Side-chain swaps in a minibinder against molybdenum cofactor guanylyltransferase

The target was molybdenum cofactor guanylyltransferase from Pseudomonadota.

Target sequence: MNSEATSVSCIILAGGRGRRAGGLDKGLLPYEKKTGENKTAKSKPLIEHVIDAVKNQVDDIVISANRNIESYKSYSANVIGDASEDYQGPLAGIAACLKHCKHELVLVVACDMPNLPGNLVTRLLSEIQNNSISIATVDRHHQLALIIKSNMLDSVQQHLKNNQLKLIQWVESVPYDTVSFNDMPAAFVNLNHLN

Starting binder sequence: SEQREKFLEYLKQMKPVMKEYQKYGKIVEKLRKEGKDSNEEAYEKALEEYKKYDKKADELEEKYIKKNFPNVSEEFLQFVKKVLSQ

This is the structural model for those sequences.
């Protein structure tokens, strides 16, 4: 059970300018994580829950954010906006952040999934065959929790140049692997479905 | 013409939804900055309303835009967002 071959960078997608005018910056919303037995977790921003879930699985964290940059810098020195990019959305955030990742393997997660499992990286890596993408699924629905190889930057940029801005459309346009998390579907619940 | 009528109906229904969405978004942000503990019940209620109108907006986009205009560009969607914000 040696992890020496699994040095992994992480991109946390802390939202762009919002998909609708007036959208909240979800990563900064306070959330109290509750265990089944006791209420022991402090209320803290959603992104702190995500960082806590991944920090022991990755070597470096890059945050994609276009709002509240100073707030996000309290969590990582590497807060990257896409202000110089003509595109918006998660795929544009990935393109901007990939240049700042230390490692070939890059975990990409949303900022509003506070219950991500501690074995996320291990499970995503276990199913990588010869493809450059491994993505989590629940009931066959893609989750915004995937590992990509950093050499996919050119593919991402080409997809963006063709005005194809959606991350899942990009994933489906290349050979990729899926990993079922049907054994723990609550792990990927996002803000809209949190109690 | 039928497509135009569907789009105009979308705008008619979406405008009041966006108004409430933005209202509750501002309330949540104000309460977040004041500290959740100072008015926890009001914060949670405003967040639930925000989520409700976010969902209603998604449903309207699904019903009118994704169904009738499946290849609409992101530039067009941003233009629509601008119109709905006025």
């Amino acid at each position: 059970m040696n992890s020496e071959a699994t040095s992994v960078s992480c991109i946390i997608l802390a939202g762009g300018r919002g998909r609708r005018a007036g959208g909240l910056d979800k990563g900064l919303l306070p959330y109290e994580k509750k265990t089944g037995e006791n209420k022991t977790a402090k209320s803290k921003p959603l992104i702190e829950h995500v960082i806590d879930a991944v920090k022991n699985q990755v070597d470096d964290i890059v945050i994609s954010a276009n709002r509240n940059i100073e707030s996000y810098k309290s969590y990582s020195a590497n807060v990257i906006g896409d202000a110089s990019e003509d595109y918006q959305g998660p795929l544009a955030g990935i393109a901007a952040c990939l240049k700042h990742c230390k490692h070939e393997l890059v975990l990409v997660v949303a900022c509003d999934m506070p219950n991500l499992p501690g074995n996320l990286v291990t499970r995503l890596l276990s199913e990588i065959q010869n493809n450059s993408i491994s993505i989590a699924t629940v009931d066959r629905h893609h989750q915004l929790a995937l590992i990509i190889k950093s050499n996919m930057l050119d593919s991402v940029q080409q997809h963006l140049k063709n005005n194809q801005l959606k991350l899942i459309q990009w994933v489906e346009s290349v050979p990729y692997d899926t990993v079922s998390f049907n054994d723990m579907p609550a792990a990927f619940v996002n803000l809209n479905h949190l109690n | 013409s039928e497509q135009r009528e569907k789009f105009l109906e979308y705008l008619k229904q979406m405008k009041p939804v966006m108004k409430e969405y933005q209202k509750y978004g501002k309330i949540v942000e104000k309460l977040r900055k004041e500290g959740k503990d100072s008015n926890e019940e009001a914060y949670e209620k405003a967040l639930e309303e925000y989520k409700k109108y976010d969902k209603k907006a998604d449903e309207l986009e699904e019903k009118y835009i994704k169904k009738n205009f499946p290849n609409v560009s992101e530039e067009f969607l941003q233009f629509v967002k601008k119109v709905l914000s006025q």

However plausible they look, the structures and binding effects described here were all computed, not measured.

The first variant was Leu47Gly + Tyr50Arg + Asp54Glu + Ser85Pro. Binder Tyr50 had rested on target Gly23 and Leu24, hydrogen bonding to the Leu24 backbone, and Asp54 had formed salt bridges with target Arg19 and Arg20. The other two only grazed the target. Predicted binding was far weaker, and no reliable pose emerged. Losing the ring may have hurt, as may putting glycine and proline into helices.

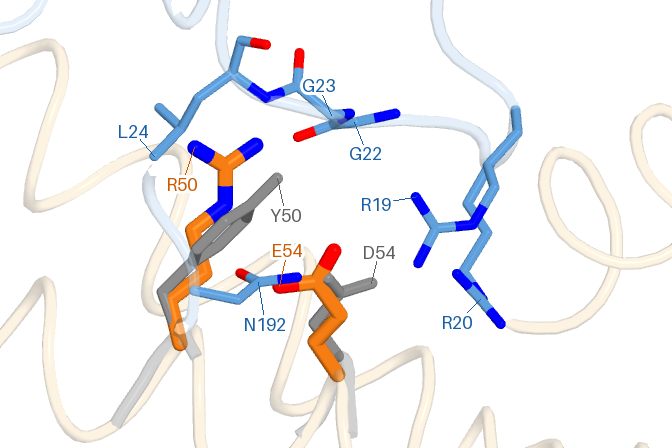
Asp54Glu and Tyr50Arg, laid onto the earlier pose near target Arg19, Arg20 and Leu24, with old side chains gray, new ones orange and target residues blue. Throughout, dashed lines are the polar contacts of just the one model drawn; the description keeps to bonds found in a majority of the models.

Arg32Tyr + Lys36Arg + Glu61Ser came next, again on the starting design. Binder Arg32 had lain across target Leu28, Leu29 and Pro30, Lys36 had brushed target Ser43, and Glu61 had paired with target Arg20. The variant scored far below the incumbent and could not be placed with confidence. Removing an acid from beside Arg20 was one possible cause.

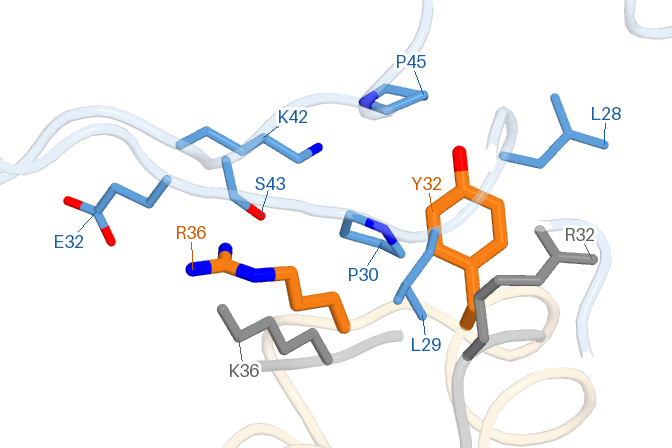
Arg32Tyr and Lys36Arg near target Leu28, Leu29, Pro30 and Ser43.

In Leu8Glu + Gln22Arg + Gly25Glu, binder Leu8 had no steady partner, Gln22 had hydrogen bonded to the backbone of target Ala21, and Gly25 had skimmed target Gly22 and Leu24. This was a much poorer predicted binder, with no trustworthy pose. Two long, charged side chains may have been too much so close to the target's loop.

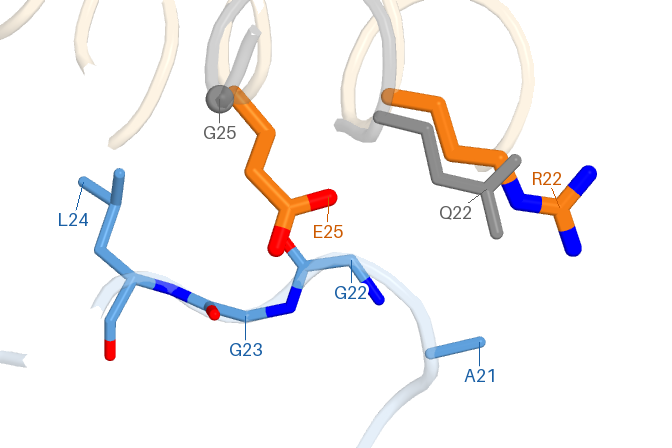
Gln22Arg and Gly25Glu, laid onto the earlier pose beside target Ala21 through Leu24.

Met14Ala + Val28Leu + Gln78Glu + Lys81Tyr touched two helices. Binder Met14 had no lasting contact, Val28 had met target Leu24, and Gln78 had grazed target Gln88. Lys81 had lain along target Arg19 and Arg20, bonding to the Arg19 backbone. The set was predicted to be harmful. Leu28 of the binder kept the old contact, Glu78 reached target Arg19, and Tyr81 lay against both arginines, hydrogen bonding to Arg20. Binder Asp54 lost its bridge to Arg19 while Glu61 and Glu74 gained one, a reshuffle that did not clearly explain the decline.

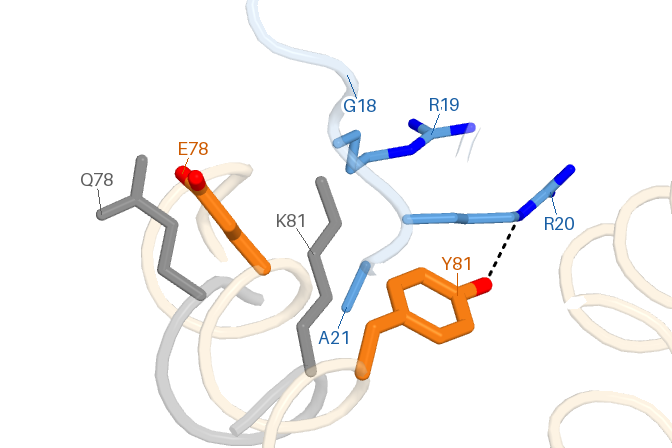
Lys81Tyr and Gln78Glu near target Arg19 and Arg20, with the old binder laid onto the new pose.

Glu29Val + Asp54Arg + Asp58Asn + Glu75Arg replaced four binder acids. Asp54 and Asp58 had both paired with target Arg19 and Arg20, while Glu29 and Glu75 had only brushed target Leu24 and Asn163, respectively. It scored far below the incumbent, and its pose was uncertain. Facing the target's arginines with positive charge in place of negative was the likeliest problem.

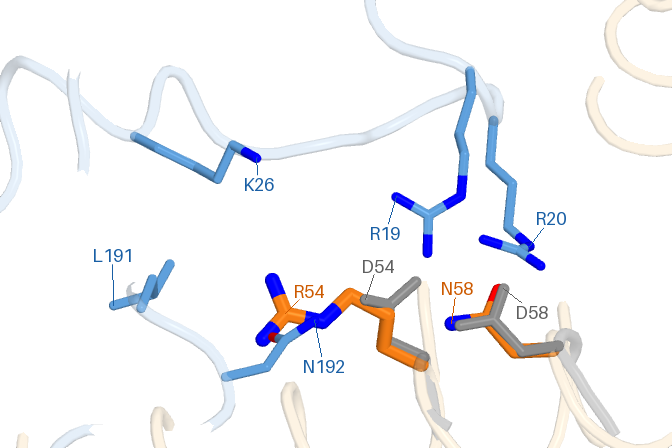
Asp54Arg and Asp58Asn, laid onto the earlier pose near target Arg19, Arg20 and Lys26.

The next variant was Tyr21Glu + Arg32Phe + Lys51Asn + Gln78Asn. Binder Tyr21 had covered target Arg20 and Gly23, Arg32 had spanned target Leu28 to Pro30, and Lys51 had bonded to the backbone of target Leu191 and Leu194. Gln78 had made little contact. Predicted binding fell sharply, leaving no dependable pose. Several packing residues had changed at once, so none could be blamed alone.

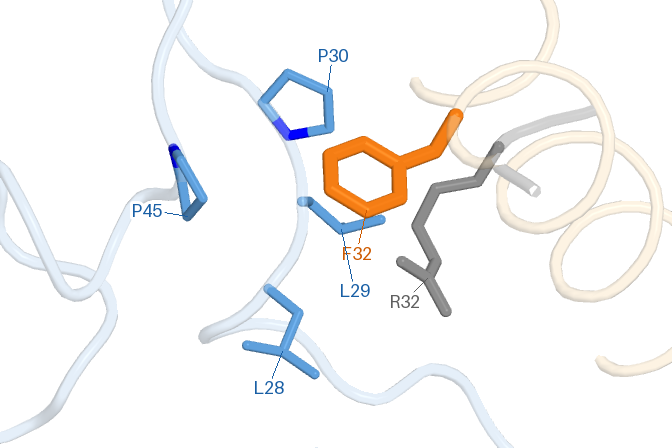
Arg32Phe beside target Leu28, Leu29 and Pro30.

Glu40Lys + Asp54Glu + Lys81Tyr combined a new swap with two seen before. Binder Glu40 had no steady partner, whereas Asp54 and Lys81 had both engaged target Arg19 and Arg20. This was a better predicted binder and became the incumbent. Lys40 formed a salt bridge with target Glu32, the longer Glu54 switched to target Lys26, and Tyr81 leaned on target Arg20. Spreading charge pairs over more of the surface probably helped, though the credit belonged to the set.

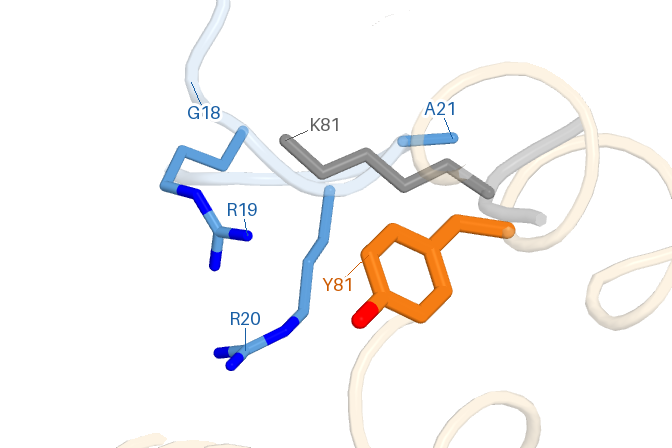
Lys81Tyr beside target Arg19 and Arg20.

Gly25Asp was then tried alone, at a binder position that had lightly touched target Gly22 and Leu24. The swap was predicted to be very harmful, and no convincing pose was found. A carboxylate pressed toward a leucine would shed water without gaining a counter-charge, which could account for the loss.

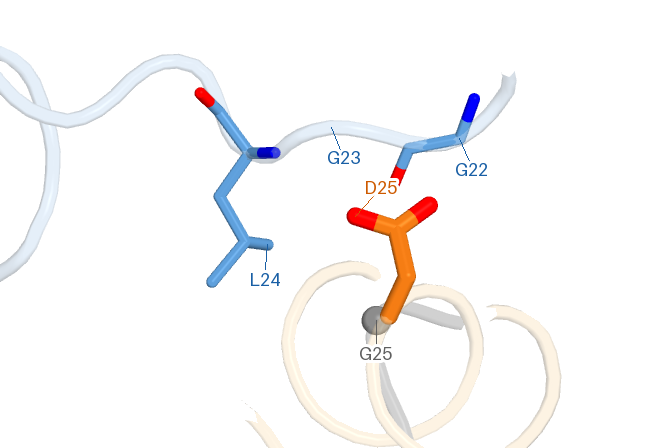
Gly25Asp, laid onto the earlier pose next to target Gly22, Gly23 and Leu24.

Met18Phe + Tyr21His + Arg32His + Asp58Glu followed. Binder Met18, Tyr21 and Asp58 had all engaged target Arg20, with Tyr21 also covering Gly22 and Gly23, while Arg32 had rested on target Leu29 and Pro30. Predicted binding was much weaker. Phe18 still met Arg20, but His21 hardly reached the loop, His32 held only Pro30, and Glu58 made no salt bridge. A looser grip on Arg20 seemed a likely contributor.

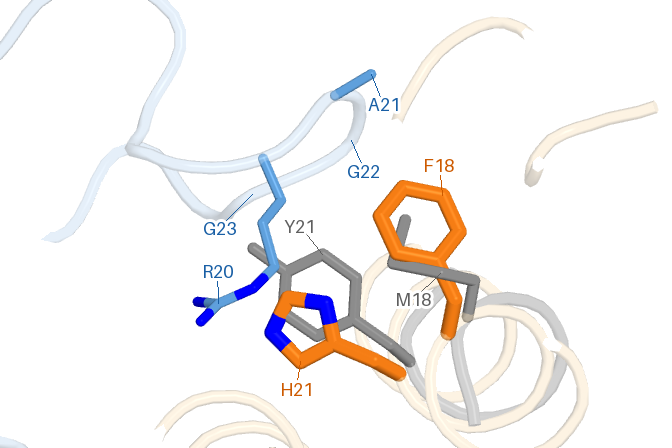
Tyr21His and Met18Phe near target Arg20 through Gly23.

Lys51Leu changed a single binder residue, one that had bonded to the backbone of target Leu191 and Leu194 and lain against Leu191 and Asn192. It scored above the incumbent and replaced it. Leu51 gave up the hydrogen bonds but stayed against target Leu191, and binder Tyr43 gained a bond to the backbone of target Pro30. In this setting, a leucine-to-leucine contact may have been worth more than bonds from a flexible lysine.

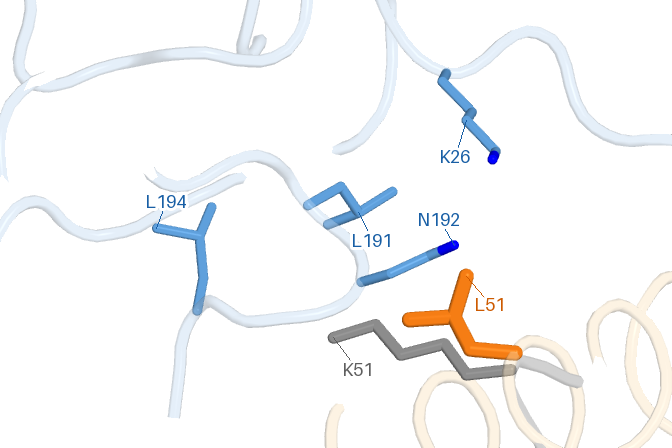
Lys51Leu near target Leu191, Asn192 and Leu194.

Then came Tyr21Leu + Gln22Thr + Tyr43Arg + Glu61Gln. Binder Tyr21 had covered target Arg20 and Gly23, Gln22 and Tyr43 had bonded to the backbone of target Ala21 and Pro30, respectively, and Glu61 had bridged to target Arg19 and Arg20. The result was a poorer predicted binder. Leu21 and Thr22 made only glancing contact, Arg43 met Pro30 without the bond, and Gln61 kept just a hydrogen bond to Arg20. These small losses probably added up.

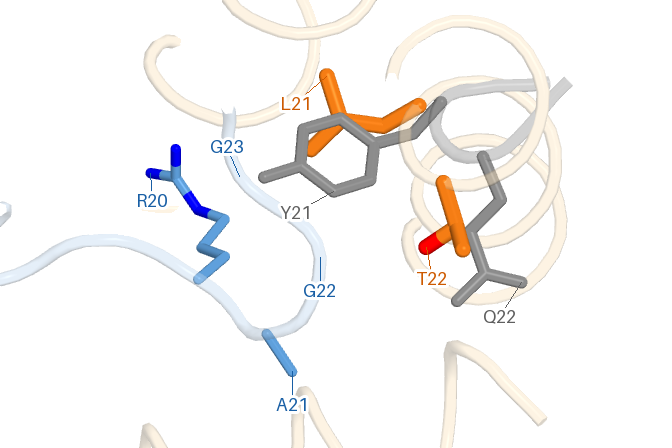
Tyr21Leu and Gln22Thr beside target Arg20 through Gly23.

Tyr21Lys + Val28Ile + Leu77Ile again replaced the binder ring over target Arg20 and Gly23. Val28 had met target Leu24, and Leu77 had grazed target Arg19. The variant scored far below the incumbent. Both isoleucines kept the old contacts, but Lys21 scarcely touched the loop, and binder Met18 and Gln22 lost their hold on target Arg20 and Ala21. Suspicion fell on the lysine, which removed a flat surface and put positive charge near an arginine.

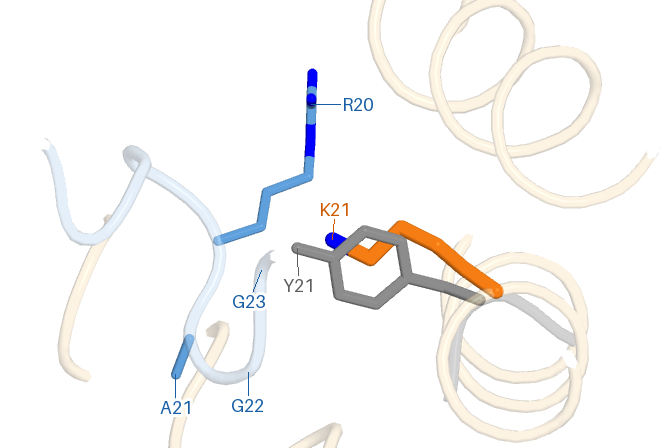
Tyr21Lys near target Arg20 through Gly23.

Met14Gln + Gly25Ala + Lys36Val + Glu75His involved largely idle binder positions. Gly25 had brushed target Leu24, and the others had no steady contact in the incumbent. Predicted binding was stronger, and all four swaps were carried forward. Ala25 settled against target Leu24, Val36 against target Pro30, and His75 against target Glu85 and Asp86, while Gln14 stayed out of contact. Small nonpolar groups plausibly filled gaps, and histidine should suit an acidic patch better than glutamate, but no swap was isolated.

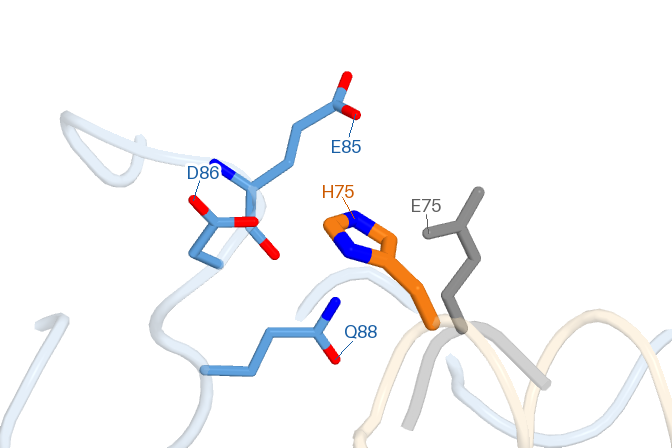
Glu75His beside target Glu85, Asp86 and Gln88.

Ala25Asp next changed only the binder methyl group that rested on target Leu24. It was predicted to be harmful. Asp25 touched target Gly23 and hydrogen bonded to its backbone, but no longer packed with Leu24. The bond apparently did not repay the lost nonpolar contact and the cost of confining a charge.

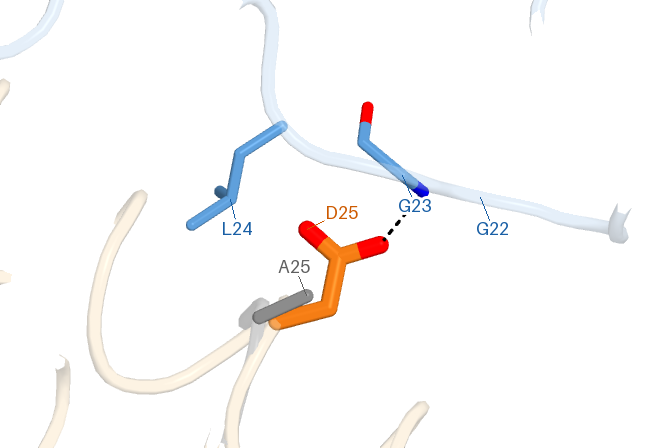
Ala25Asp next to target Gly22, Gly23 and Leu24.

In Glu44Gln + Leu47Asp + Asp58Ala, binder Glu44 and Asp58 had formed salt bridges with target Lys34 and Arg20, respectively, and Leu47 had lightly touched target Leu24, Leu29 and Leu191. This was a far poorer predicted binder. Both bridges vanished and the pose shifted, with Asp47 meeting target Pro30, binder Arg32 and Val36 leaving it, and Lys40 parting from target Glu32. An acid among leucines may have compounded the lost charge pairs.

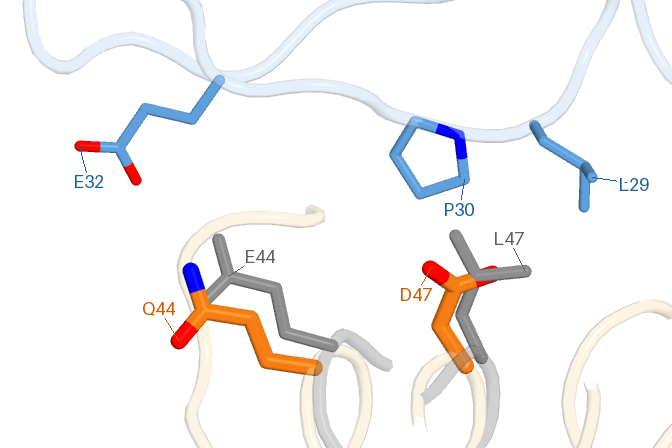
Leu47Asp and Glu44Gln near target Leu29, Pro30 and Glu32, with the old binder laid onto the new pose.

Gln22Glu + Asp37Glu + Gln78Glu made three conservative changes. Binder Gln22 had bonded to the backbone of target Ala21, Asp37 had grazed target Ser43, and Gln78 had lain against target Arg19. The set was predicted to be harmless but no real help, so the incumbent stayed. Glu22 touched Ala21 without the bond, Glu37 bonded to the Ser43 backbone, and Glu78 remained on Arg19. The gain and loss may simply have cancelled.

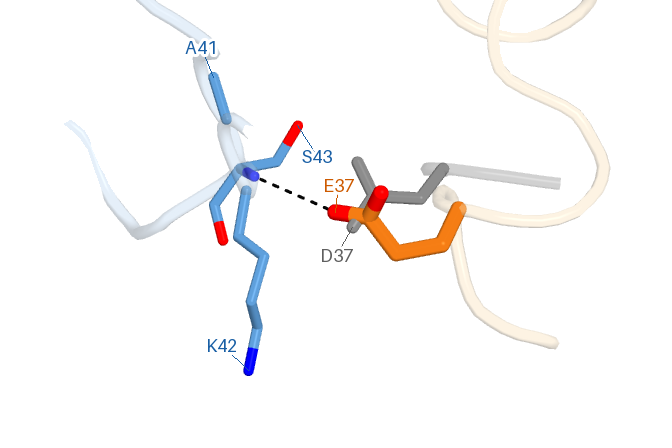
Asp37Glu near target Ala41, Lys42 and Ser43.

Leu51Lys + Glu54Asp + Asn71Gly + Gln78Glu restored two starting residues. Binder Leu51 had rested on target Leu191 and Asn192, Glu54 had paired with target Lys26, Gln78 had met target Arg19, and Asn71 had no steady partner. The variant scored about level with the incumbent and was not kept. Lys51 regained its backbone bonds, Asp54 returned to target Arg20, and Glu78 paired with target Arg17. Either these contacts offset the loss of the leucine, or its advantage depended on the surrounding sequence.

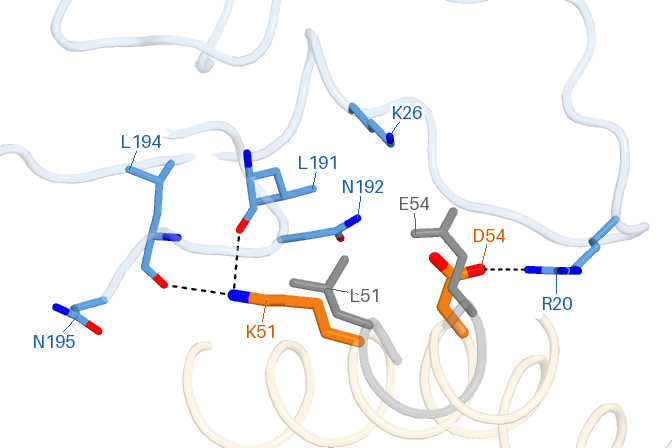
Leu51Lys and Glu54Asp near target Arg20, Lys26, Leu191 and Leu194.

Tyr50Leu singled out the binder tyrosine that lay against target Leu24 and bonded to its backbone. Predicted binding was far weaker. Leu50 still touched Leu24 but could not make the bond, and binder Ala25 lost its own contact there. Hydrophobicity alone did not seem to suffice, and the tyrosine probably also held this loop in register with the binder.

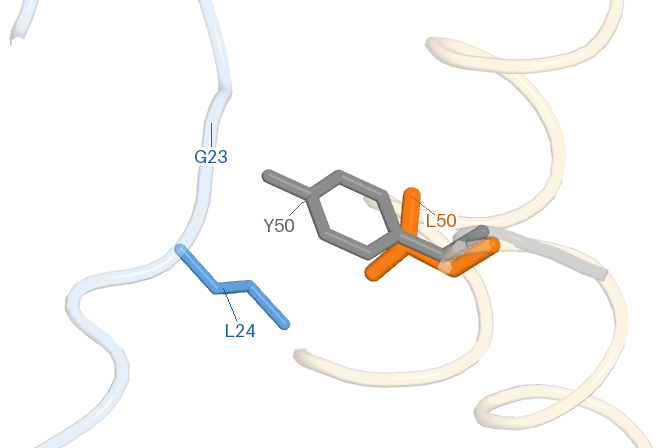
Tyr50Leu beside target Gly23 and Leu24.

The best design overall therefore carried Met14Gln + Gly25Ala + Lys36Val + Glu40Lys + Lys51Leu + Asp54Glu + Glu75His + Lys81Tyr. It was a far better predicted binder than the start, with a confidently modelled interface.

Final binder sequence: SEQREKFLEYLKQQKPVMKEYQKYAKIVEKLRKEGVDSNKEAYEKALEEYLKYEKKADELEEKYIKKNFPNVSEHFLQFVYKVLSQ

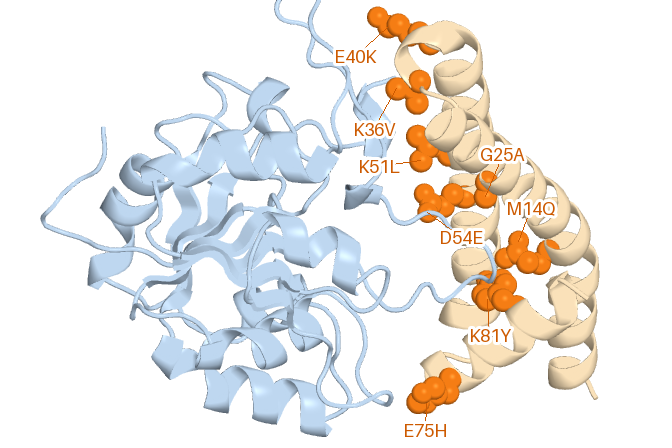
The final complex, with the target pale blue, the binder pale orange and side chains that differ from the start shown as orange spheres.

The predictions favored a binder that wrapped the target loop from Arg19 to Leu24. Around the target's arginines, they favored acids at binder positions 58, 61 and 74, with packing from Met18, Tyr21 and Tyr81. Around target Leu24, they favored binder Tyr50, with its ring and hydrogen bond, and small nonpolar residues at 25 and 28. Further out, binder Arg32, Val36 and Tyr43 covered target Pro30, Leu51 met target Leu191, and His75 lay by target Glu85 and Asp86. Binder Lys40, Glu44 and Glu54 complemented target Glu32, Lys34 and Lys26, respectively.

The clearest things to avoid, each predicted from a single swap, were aspartate at binder position 25 and leucine in place of Tyr50. Grouped swaps also argued, less directly, against replacing binder Tyr21 or Arg32, shrinking or charging Leu47, and removing the acids that faced the target's arginines.